The starting design was an antibody Fv directed at the bacterial small ribosomal subunit protein bS16, and it sat with loops from both chains against the target. None of the binders described here was made or assayed, so all structures and effects on binding are predictions.

Target sequence: MSVRIRLSRLGRKKSPVYRIVVADSRCPRDGRFLDIVGAYSPRDNDQVTFKTEKLESWLQKGAMPTDTVARLIRKAKP

Starting design: VH: EVQLVQSGAEVKKPGASVKVSCKASGYTSSLSRMHWVRQAPGQGLEWIGGIIPYFGVAVYRRKFQGRVTMTADTSTSTVYMELSSLRSEDTAVYYCARIQAFHPSGVWGQGTLVTVSS VL: DVQVTQSPSSLSASVGDRVTITCRSSQSLQLSNGMNVLSWYLHKPGKAPQLLIYEASKRASGVPDRFSGSGSGTDFTLTISSLQPEDFATYYCMQAYSALFTFGQGTKVEIK

Co-folded model of the target and the binder:
């Protein structure tokens, strides 16, 4: 799967904070990512937030989450 | 390896409804969109709509809005398409498909012939 | 809705001929990273459609080298460099840039 919805680390090593991004995992000429669809703060009560409309739009286009993001999606939207 | 197996051929009268099933065998994610595409005799491929099974959220081509309903049963890895108020021009082979715009392979069901005749 | 239009509607060719089919979109299919979300399919009577090209130019798994795709933005081309007897089929472009997927009307390729 060439377009993934994955975590992108923002925080420092001791205090990780993540953006949840859509990116092409295969293309070396790509910039950083295609879109931001959420945030994940494991140290802040394991909080996860999704931009629901963006997330669903990318899923409908065929972007596939990593296993970690899939778990976060199922956690946030049981 | 994923295989999509559809329900059998159907013969319907105008005004009736038809519900076609599509069962995935092998691994597939309920976050992966499942599509329905048809081809009427002498016509091209026509996208009908797609559903993300986990959310139960479907998007339909405007032409079919109001006549089509797509549903999913994630416990059985099965999606359904129901088309109501059938007309003779709805006679077609209906395919379910896992269309992945960003992936080198796709998986299609074997097709289901729906015939609408008096 | 995003519309895609193919040309020609049909053609006749001999084995060994180079065949080109064009697809034009009503809006750009290009993502911010340069990827074009346009696919090409082959469809034969009695069989499910078969993916040939994805992302405008990448061959799908198991697709012979004689098939190639090109173009970007709104204008795309499928090329068959040397037509074989098994290439008699109808070819479709498809956009997946939006959640409302759209097929072109098809191009029937007949072997003389």
């Amino acid at each position: 799967m060439s377009v993934r919805i994955r975590l992108s680390r923002l925080g420092r090593k001791k205090s990780p904070v993540y953006r949840i991004v859509v990116a092409d995992s295969r293309c070396p000429r790509d910039g950083r990512f295609l879109d931001i669809v959420g945030a994940y703060s494991p140290r802040d009560n394991d909080q996860v937030t999704f931009k629901t409309e963006k997330l669903e739009s990318w899923l409908q286009k065929g972007a596939m989450p990593t296993d970690t993001v899939a778990r976060l999606i199922r956690k946030a939207k049981p | 390896e994923v295989q999509l197996v559809q329900s059998g051929a159907e013969v319907k009268k105008p005004g009736a409804s038809v519900k076609v099933s599509c069962k995935a065998s092998g691994y597939t994610s309920s976050l992966s969109r499942m599509h329905w595409v048809r081809q009427a005799p002498g016509q091209g491929l026509e996208w009908i709509g797609g559903i993300i099974p986990y959310f139960g959220v479907a998007v339909y081509r405007r032409k079919f809005q109001g006549r089509v309903t797509m549903t999913a049963d994630t416990s059985t890895s099965t999606v359904y398409m129901e088309l109501s108020s059938l007309r003779s021009e709805d006679t077609a082979v209906y395919y379910c498909a896992r269309i992945q715009a960003f992936h080198p392979s796709g998986v299609w069901g074997q097709g289901t012939l729906v015939t609408v005749s008096s | 809705d995003v519309q895609v239009t193919q040309s020609p509607s049909s053609l006749s060719a001999s084995v060994g001929d180079r065949v080109t089919i064009t697809c034009r979109s009503s809006q750009s299919l290009q993502l911010s990273n340069g990827m074009n979300v346009l696919s090409w399919y082959l469809h034969k009577p009695g069989k499910a459609p078969q993916l040939l090209i994805y992302e405008a130019s990448k061959r799908a798994s198991g697709v012979p080298d004689r098939f190639s795709g090109s173009g970007s933005g709104t204008d795309f081309t499928l090329t068959i460099s040397s037509l074989q007897p098994e290439d008699f089929a109808t070819y479709y472009c498809m956009q997946a840039y939006s959640a409302l997927f759209t097929f072109g009307q098809g191009t029937k390729v007949e072997i003389k």

Residues are numbered sequentially along each chain, without an antibody numbering scheme. Binder residues are marked heavy or light, and all others belong to the target.

The heavy chain covered a helical face of the target. Heavy L31 lay against A70 and I73, heavy I52 against L59 and Q60, and heavy F55 against L59, I73 and K77. Heavy R33 and heavy Y54 formed hydrogen bonds to the backbones of Q60 and K77, respectively, while heavy F102 paired its backbone with that of S2 and rested on V3, K61 and G62. Alongside, light L31 met L34 and W58, and light E55 formed a salt bridge with R26.

In round 1, heavy V57S left predicted binding essentially unchanged. At this CDR-H2 position, valine and serine alike only grazed target E56 and Q60. Heavy F55 picked up a contact with E56, but the starting design remained the template, the best design so far on which each new change was made.

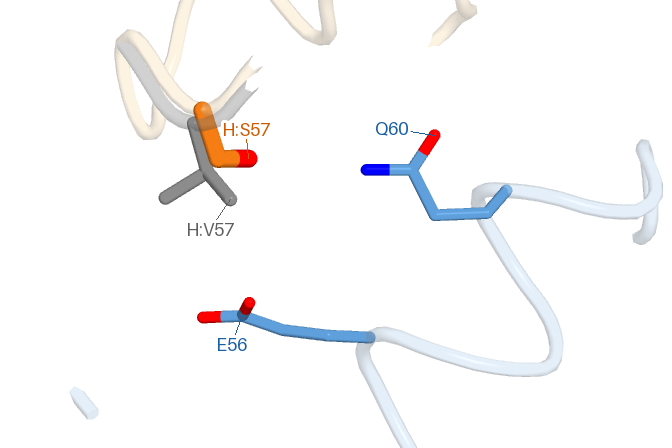
Heavy V57S beside target E56 and Q60, with the old side chain in gray, the new one in orange and target residues in blue. In every panel, a dashed line is a polar contact in that particular model; the text counts only contacts that most of the models share.

Round 2 tried heavy I52W, which was predicted to weaken binding severely. The isoleucine in CDR-H2 had fitted against target L59 and Q60, whereas the tryptophan variant could not be placed on the target with confidence. The indole was plausibly too large for the space against this helix.

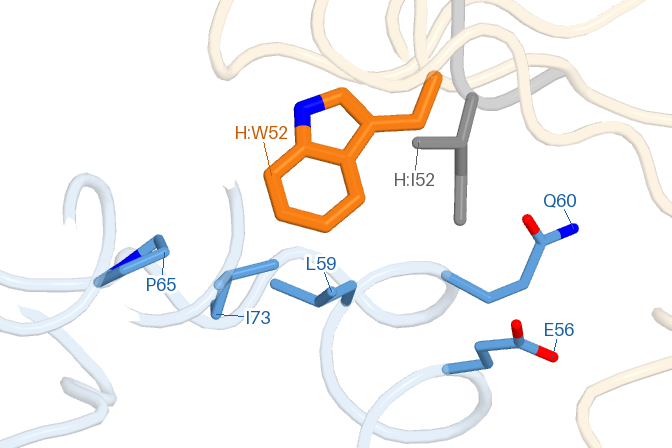
Heavy I52W with target E56, L59, Q60, P65 and I73.

Light A96W, in round 3, made the design far less likely to bind, by the model. The alanine in CDR-L3 had only brushed target K61, and with tryptophan no reliable arrangement of the complex emerged. Crowding is a possible cause, since a residue that makes little contact need not have room to grow.

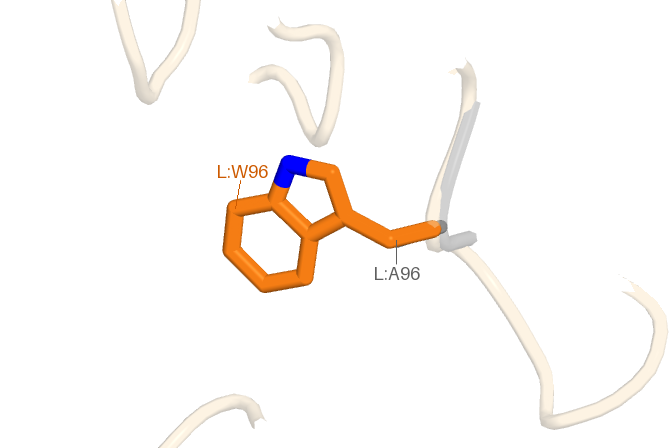
Light A96W, with the old binder overlaid on the new pose and no target residue near enough to be drawn.

With light F101W in round 4, predicted binding was reduced. Both rings at this CDR-L3 position lay at the fringe of target Q60. Elsewhere, heavy F55 gained contact with E56, and heavy Q100 with G62 and M64, so the contacts did not explain the decline.

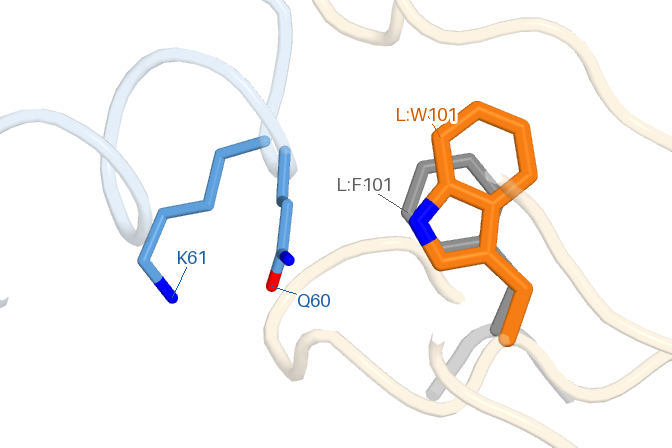
Light F101W near target Q60 and K61.

Round 5 combined light L31K + light K58F, and predicted binding fell sharply. The leucine in CDR-L1 had covered target L34 and W58, and the lysine in CDR-L2 had sat against the similarly charged R26. The variant had no dependable pose. Putting a charge on a hydrophobic patch may have outweighed any relief of repulsion, but the two changes were not separated.

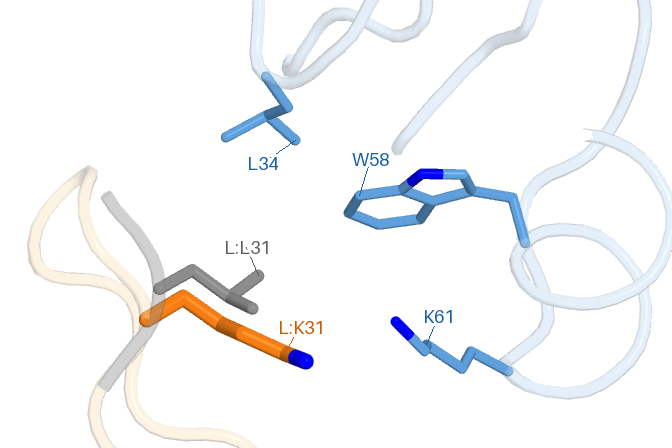
Light L31K with target L34, W58 and K61.

Light N33Y, in round 6, made no appreciable difference to predicted binding. The asparagine in CDR-L1 had touched target L34; tyrosine also reached R32 and F33 and formed a hydrogen bond to the F33 backbone. Light L31, however, lost its contact with L34, which may have offset the gain.

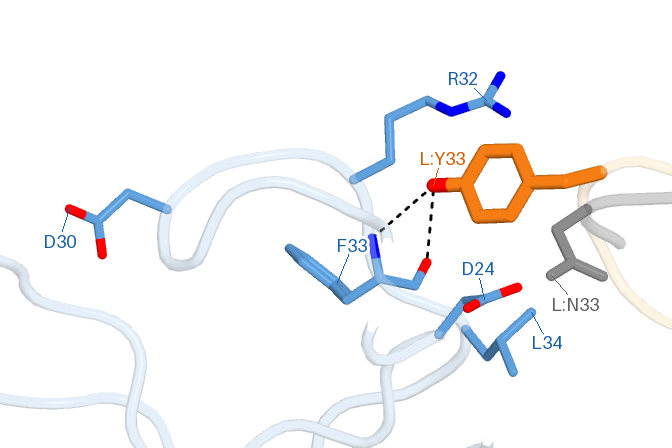
Light N33Y among target D24, D30, R32, F33 and L34.

In round 7, heavy R33H improved predicted binding and entered the template. Histidine at this CDR-H1 position still lay against target Q60 but gave up the arginine's hydrogen bond to its backbone. Heavy H35 now made such a bond, heavy A101 paired backbone to backbone with K61, and heavy I52 reached E56. In exchange, heavy S32 left M64, and heavy F102 lost its backbone pairing with S2 and its contact with G62. A shorter side chain may have let the neighboring residues settle around the end of the target helix.

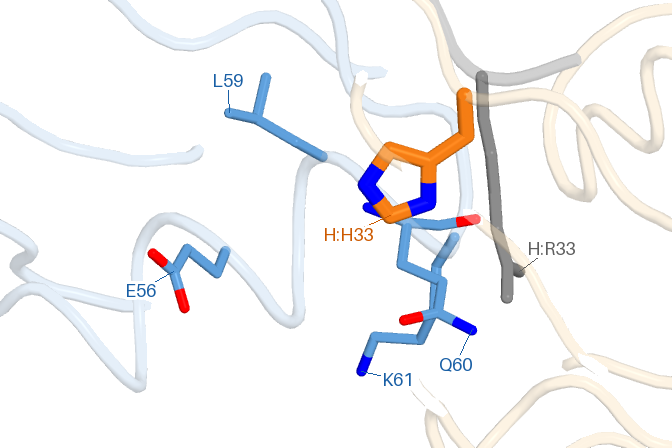
Heavy R33H with target E56, L59, Q60 and K61.

Round 8 introduced heavy Y54W + light N33W, a pair predicted to weaken binding greatly. In CDR-H2, the tyrosine's packing against target R74 gave way to a hydrogen bond from the tryptophan's backbone to K77. Light W33 engaged R32, L34 and the F33 backbone, much as tyrosine had there. Despite some new contacts elsewhere, heavy L31 lost A70, light L31 lost L34 and light A99 lost target S57. The bulkier rings may have shifted the whole fit, though neither could be blamed alone.

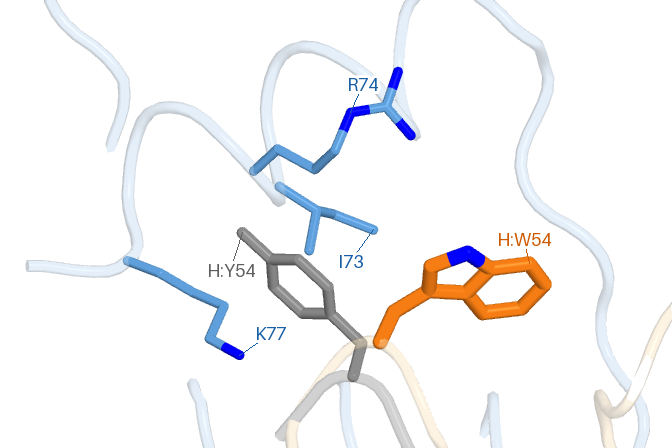
Heavy Y54W beside target I73, R74 and K77.

Heavy F55D reduced predicted binding in round 9. The phenyl ring in CDR-H2 had spanned target E56, L59, I73 and K77. Aspartate formed a salt bridge with K77, but abandoned L59 and I73 and brought its negative charge close to E56. The ion pair apparently could not repay the lost hydrophobic packing and the added repulsion.

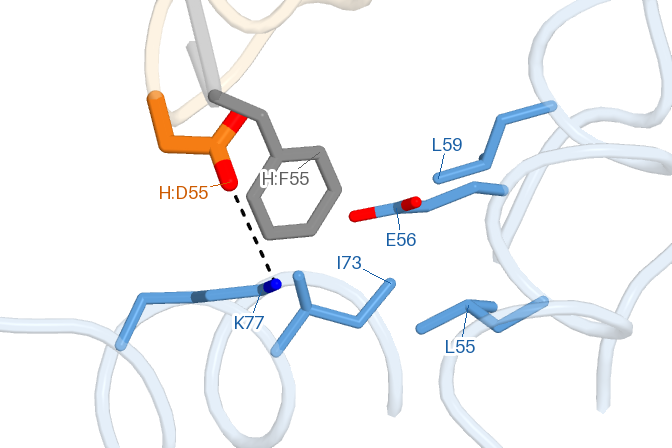
Heavy F55D with target L55, E56, L59, I73 and K77.

The round 10 variant, heavy L31Y, was less likely to bind, by the model. Leucine in CDR-H1 had rested on target A70 and I73. Tyrosine kept A70, reached P65 and formed a hydrogen bond to R74, but lost I73, which heavy Y54 now touched. A compact aliphatic side chain seemed the better match for this nonpolar stretch of helix.

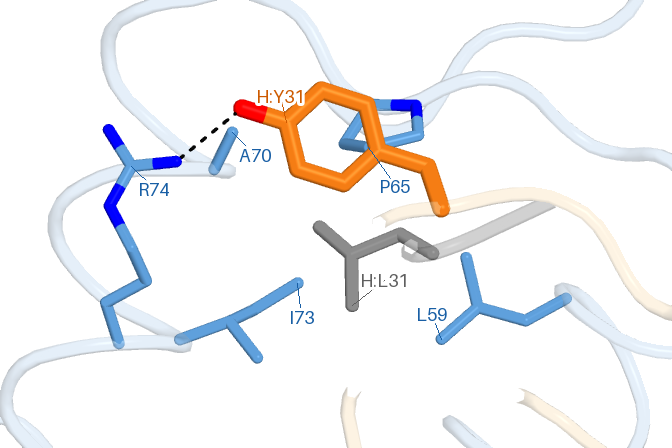
Heavy L31Y among target L59, P65, A70, I73 and R74.

For light N33I + light F101Y, in round 11, predicted binding was greatly reduced. Isoleucine kept the asparagine's contact with target L34 and added D24. Where phenylalanine had leaned on K61, tyrosine formed hydrogen bonds to the backbones of Q60 and K61. Meanwhile heavy H35 lost its own bond to the Q60 backbone, and light A99 parted from target S57. The new hydroxyl may have competed with heavy H35, although its effect was not isolated.

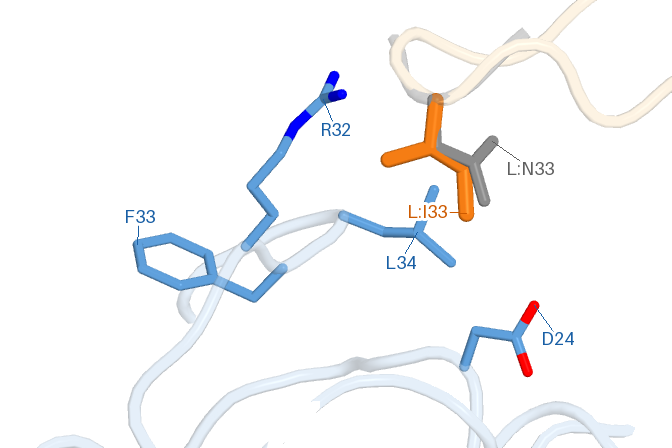
Light N33I with target D24, R32, F33 and L34.

Round 12 paired heavy G50A + heavy I52M in CDR-H2, and predicted binding stayed about level. Alanine made contact with target Q60, which glycine had scarcely reached, while methionine loosened the isoleucine's hold on E56 and L59. Among other adjustments, light F101 moved from K61 to Q60. Gains and losses may have cancelled, and neither change was kept.

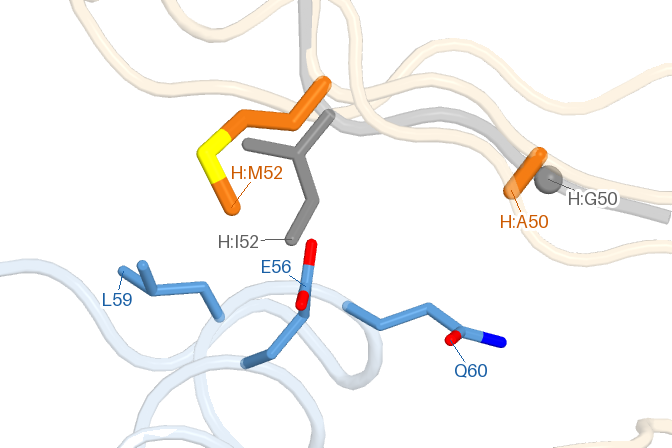
Heavy G50A + heavy I52M beside target E56, L59 and Q60.

Heavy A101S, in round 13, was predicted to be roughly neutral for binding. The alanine in CDR-H3 had bonded to the backbone of target K61 through its own backbone, and serine also formed a hydrogen bond there. Heavy F102 regained G62, but the template stayed as it was.

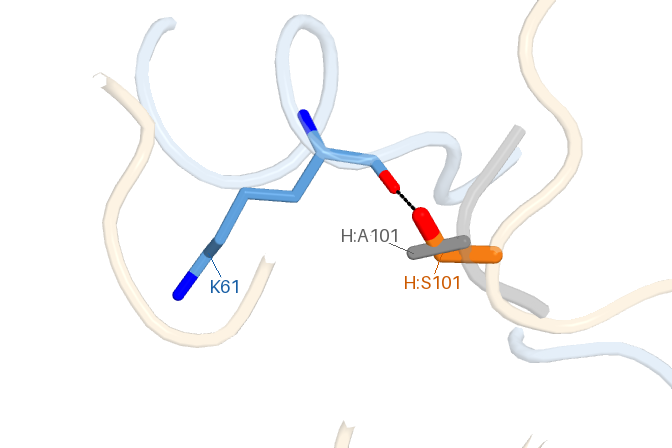
Heavy A101S next to target K61.

Round 14 applied heavy V57S to the template carrying heavy H33, where it was predicted to strengthen binding and was kept. Valine had been resting against target E56, and serine replaced that contact with a hydrogen bond, a natural pairing of hydroxyl and carboxylate. Heavy H35 gained a bond to Q60, heavy F55 reached L55 and heavy F102 recovered its backbone pairing with S2, while heavy I52 left E56. The same change had been neutral in round 1, which suggests that heavy R33H had brought this position within useful reach of the glutamate.

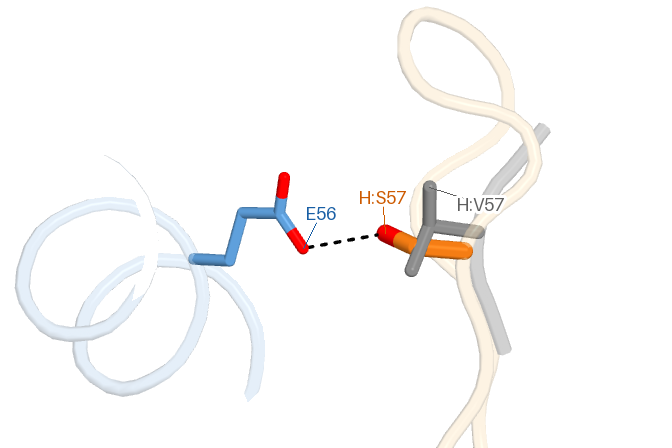
Heavy V57S next to target E56.

In round 15, heavy F55H lowered predicted binding. Phenylalanine had contacted target L55, E56, L59 and K77, whereas histidine met only E56 and I73. Hydrogen bonds from heavy H33, heavy Y54 and heavy F102 to the target backbone also disappeared, although light E55 gained a salt bridge with R26. As with aspartate, a smaller and more polar residue seemed a poor cover for this hydrophobic surface.

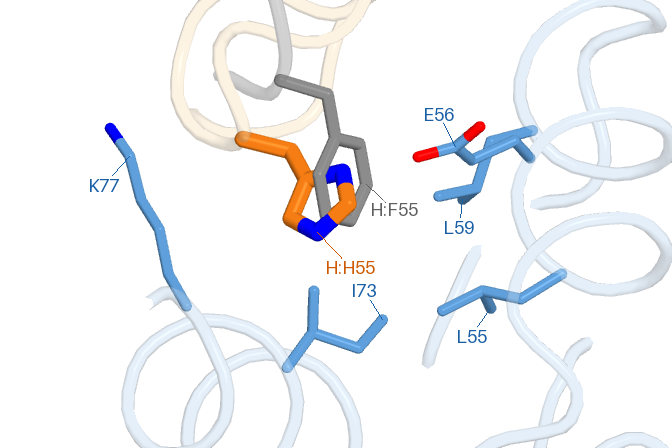
Heavy F55H with target L55, E56, L59, I73 and K77.

Heavy H33A + heavy H103S, in round 16, gave a design more likely to bind, by the model, and it became the template. The histidine in CDR-H1 had by then been bonding to the backbones of target L59 and Q60; alanine kept only the packing against Q60. In CDR-H3, serine touched M1 as histidine had. Heavy I52 returned to E56, and heavy H35 lost the bond gained in round 14. These contacts did not readily explain the improvement. Smaller side chains may have eased the fit, but neither change could be credited alone.

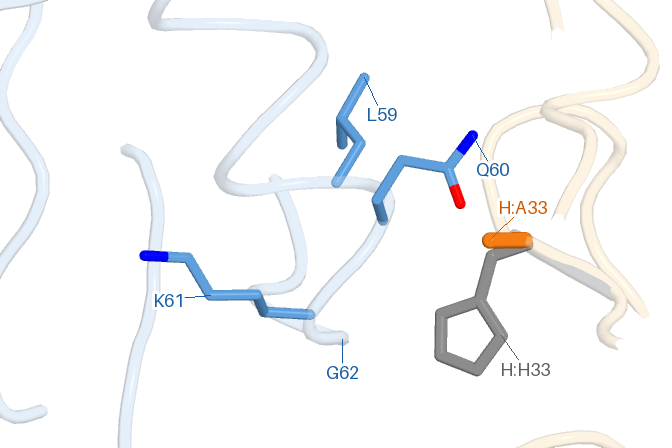
Heavy H33A beside target L59, Q60, K61 and G62.

Predicted binding was practically unchanged by light K58N in round 17, and the lysine stayed. Asparagine removed a positive charge from beside target R26 and made little contact itself, while light E55 formed a salt bridge with that arginine. The repulsion had presumably cost little.

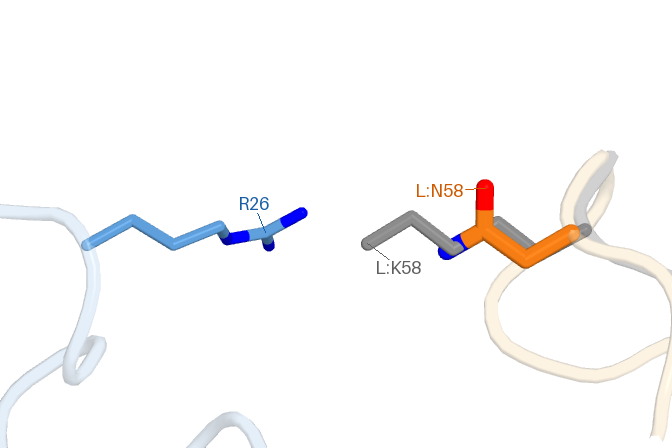
Light K58N near target R26.

Round 18 tried heavy Q100I, which left predicted binding about where it was and was not adopted. Glutamine and isoleucine at this CDR-H3 position both lay against target G62. New contacts of heavy F102 with G62 and of light E55 with R26 brought no evident benefit.

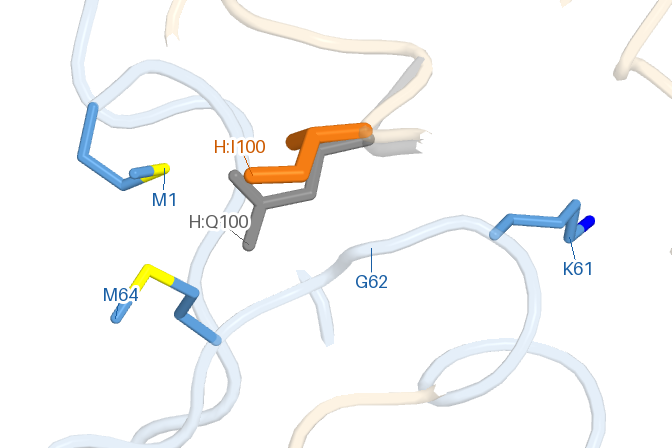
Heavy Q100I among target M1, K61, G62 and M64.

The best design of the series was the template from round 16. It differed from the start by heavy R33A + heavy V57S + heavy H103S, its predicted binding was greatly improved, and its interface was modelled with confidence.

Final design: VH: EVQLVQSGAEVKKPGASVKVSCKASGYTSSLSAMHWVRQAPGQGLEWIGGIIPYFGSAVYRRKFQGRVTMTADTSTSTVYMELSSLRSEDTAVYYCARIQAFSPSGVWGQGTLVTVSS VL: DVQVTQSPSSLSASVGDRVTITCRSSQSLQLSNGMNVLSWYLHKPGKAPQLLIYEASKRASGVPDRFSGSGSGTDFTLTISSLQPEDFATYYCMQAYSALFTFGQGTKVEIK

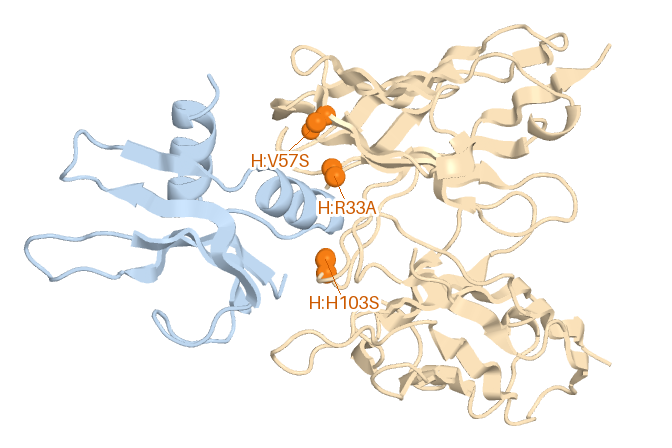
The whole final complex, with the target in pale blue, the binder in pale orange and the side chains that differ from the start as orange spheres.

Taken together, the predictions favored a binder that covered the target's helices with hydrophobic side chains of matched size: leucine at heavy 31 for A70 and I73, isoleucine at heavy 52 for L59 and its neighbors, and phenylalanine at heavy 55 for L55, L59 and I73. Heavy F102 and light L31 extended that cover over V3, L34 and W58. Hydrogen bonds to the target backbone appeared to set the register, from heavy H35 to Q60, heavy A101 to K61, heavy F102 to S2 and heavy Y54 to K77. Around these, small residues were preferred: serine at heavy 57 to bond with E56 once the arginine at heavy 33 was gone, and alanine at heavy 33 together with serine at heavy 103.

The predictions disfavored polar or charged replacements at heavy 55, tyrosine at heavy 31, and tryptophan at heavy 52, light 96 or light 101. Lysine at light 31, tryptophan at heavy 54 and tyrosine at light 101 were also suspect, though each was seen only in a pair. On this target, the model favored an intact hydrophobic cover with small residues beside it over larger side chains that reached for extra contacts.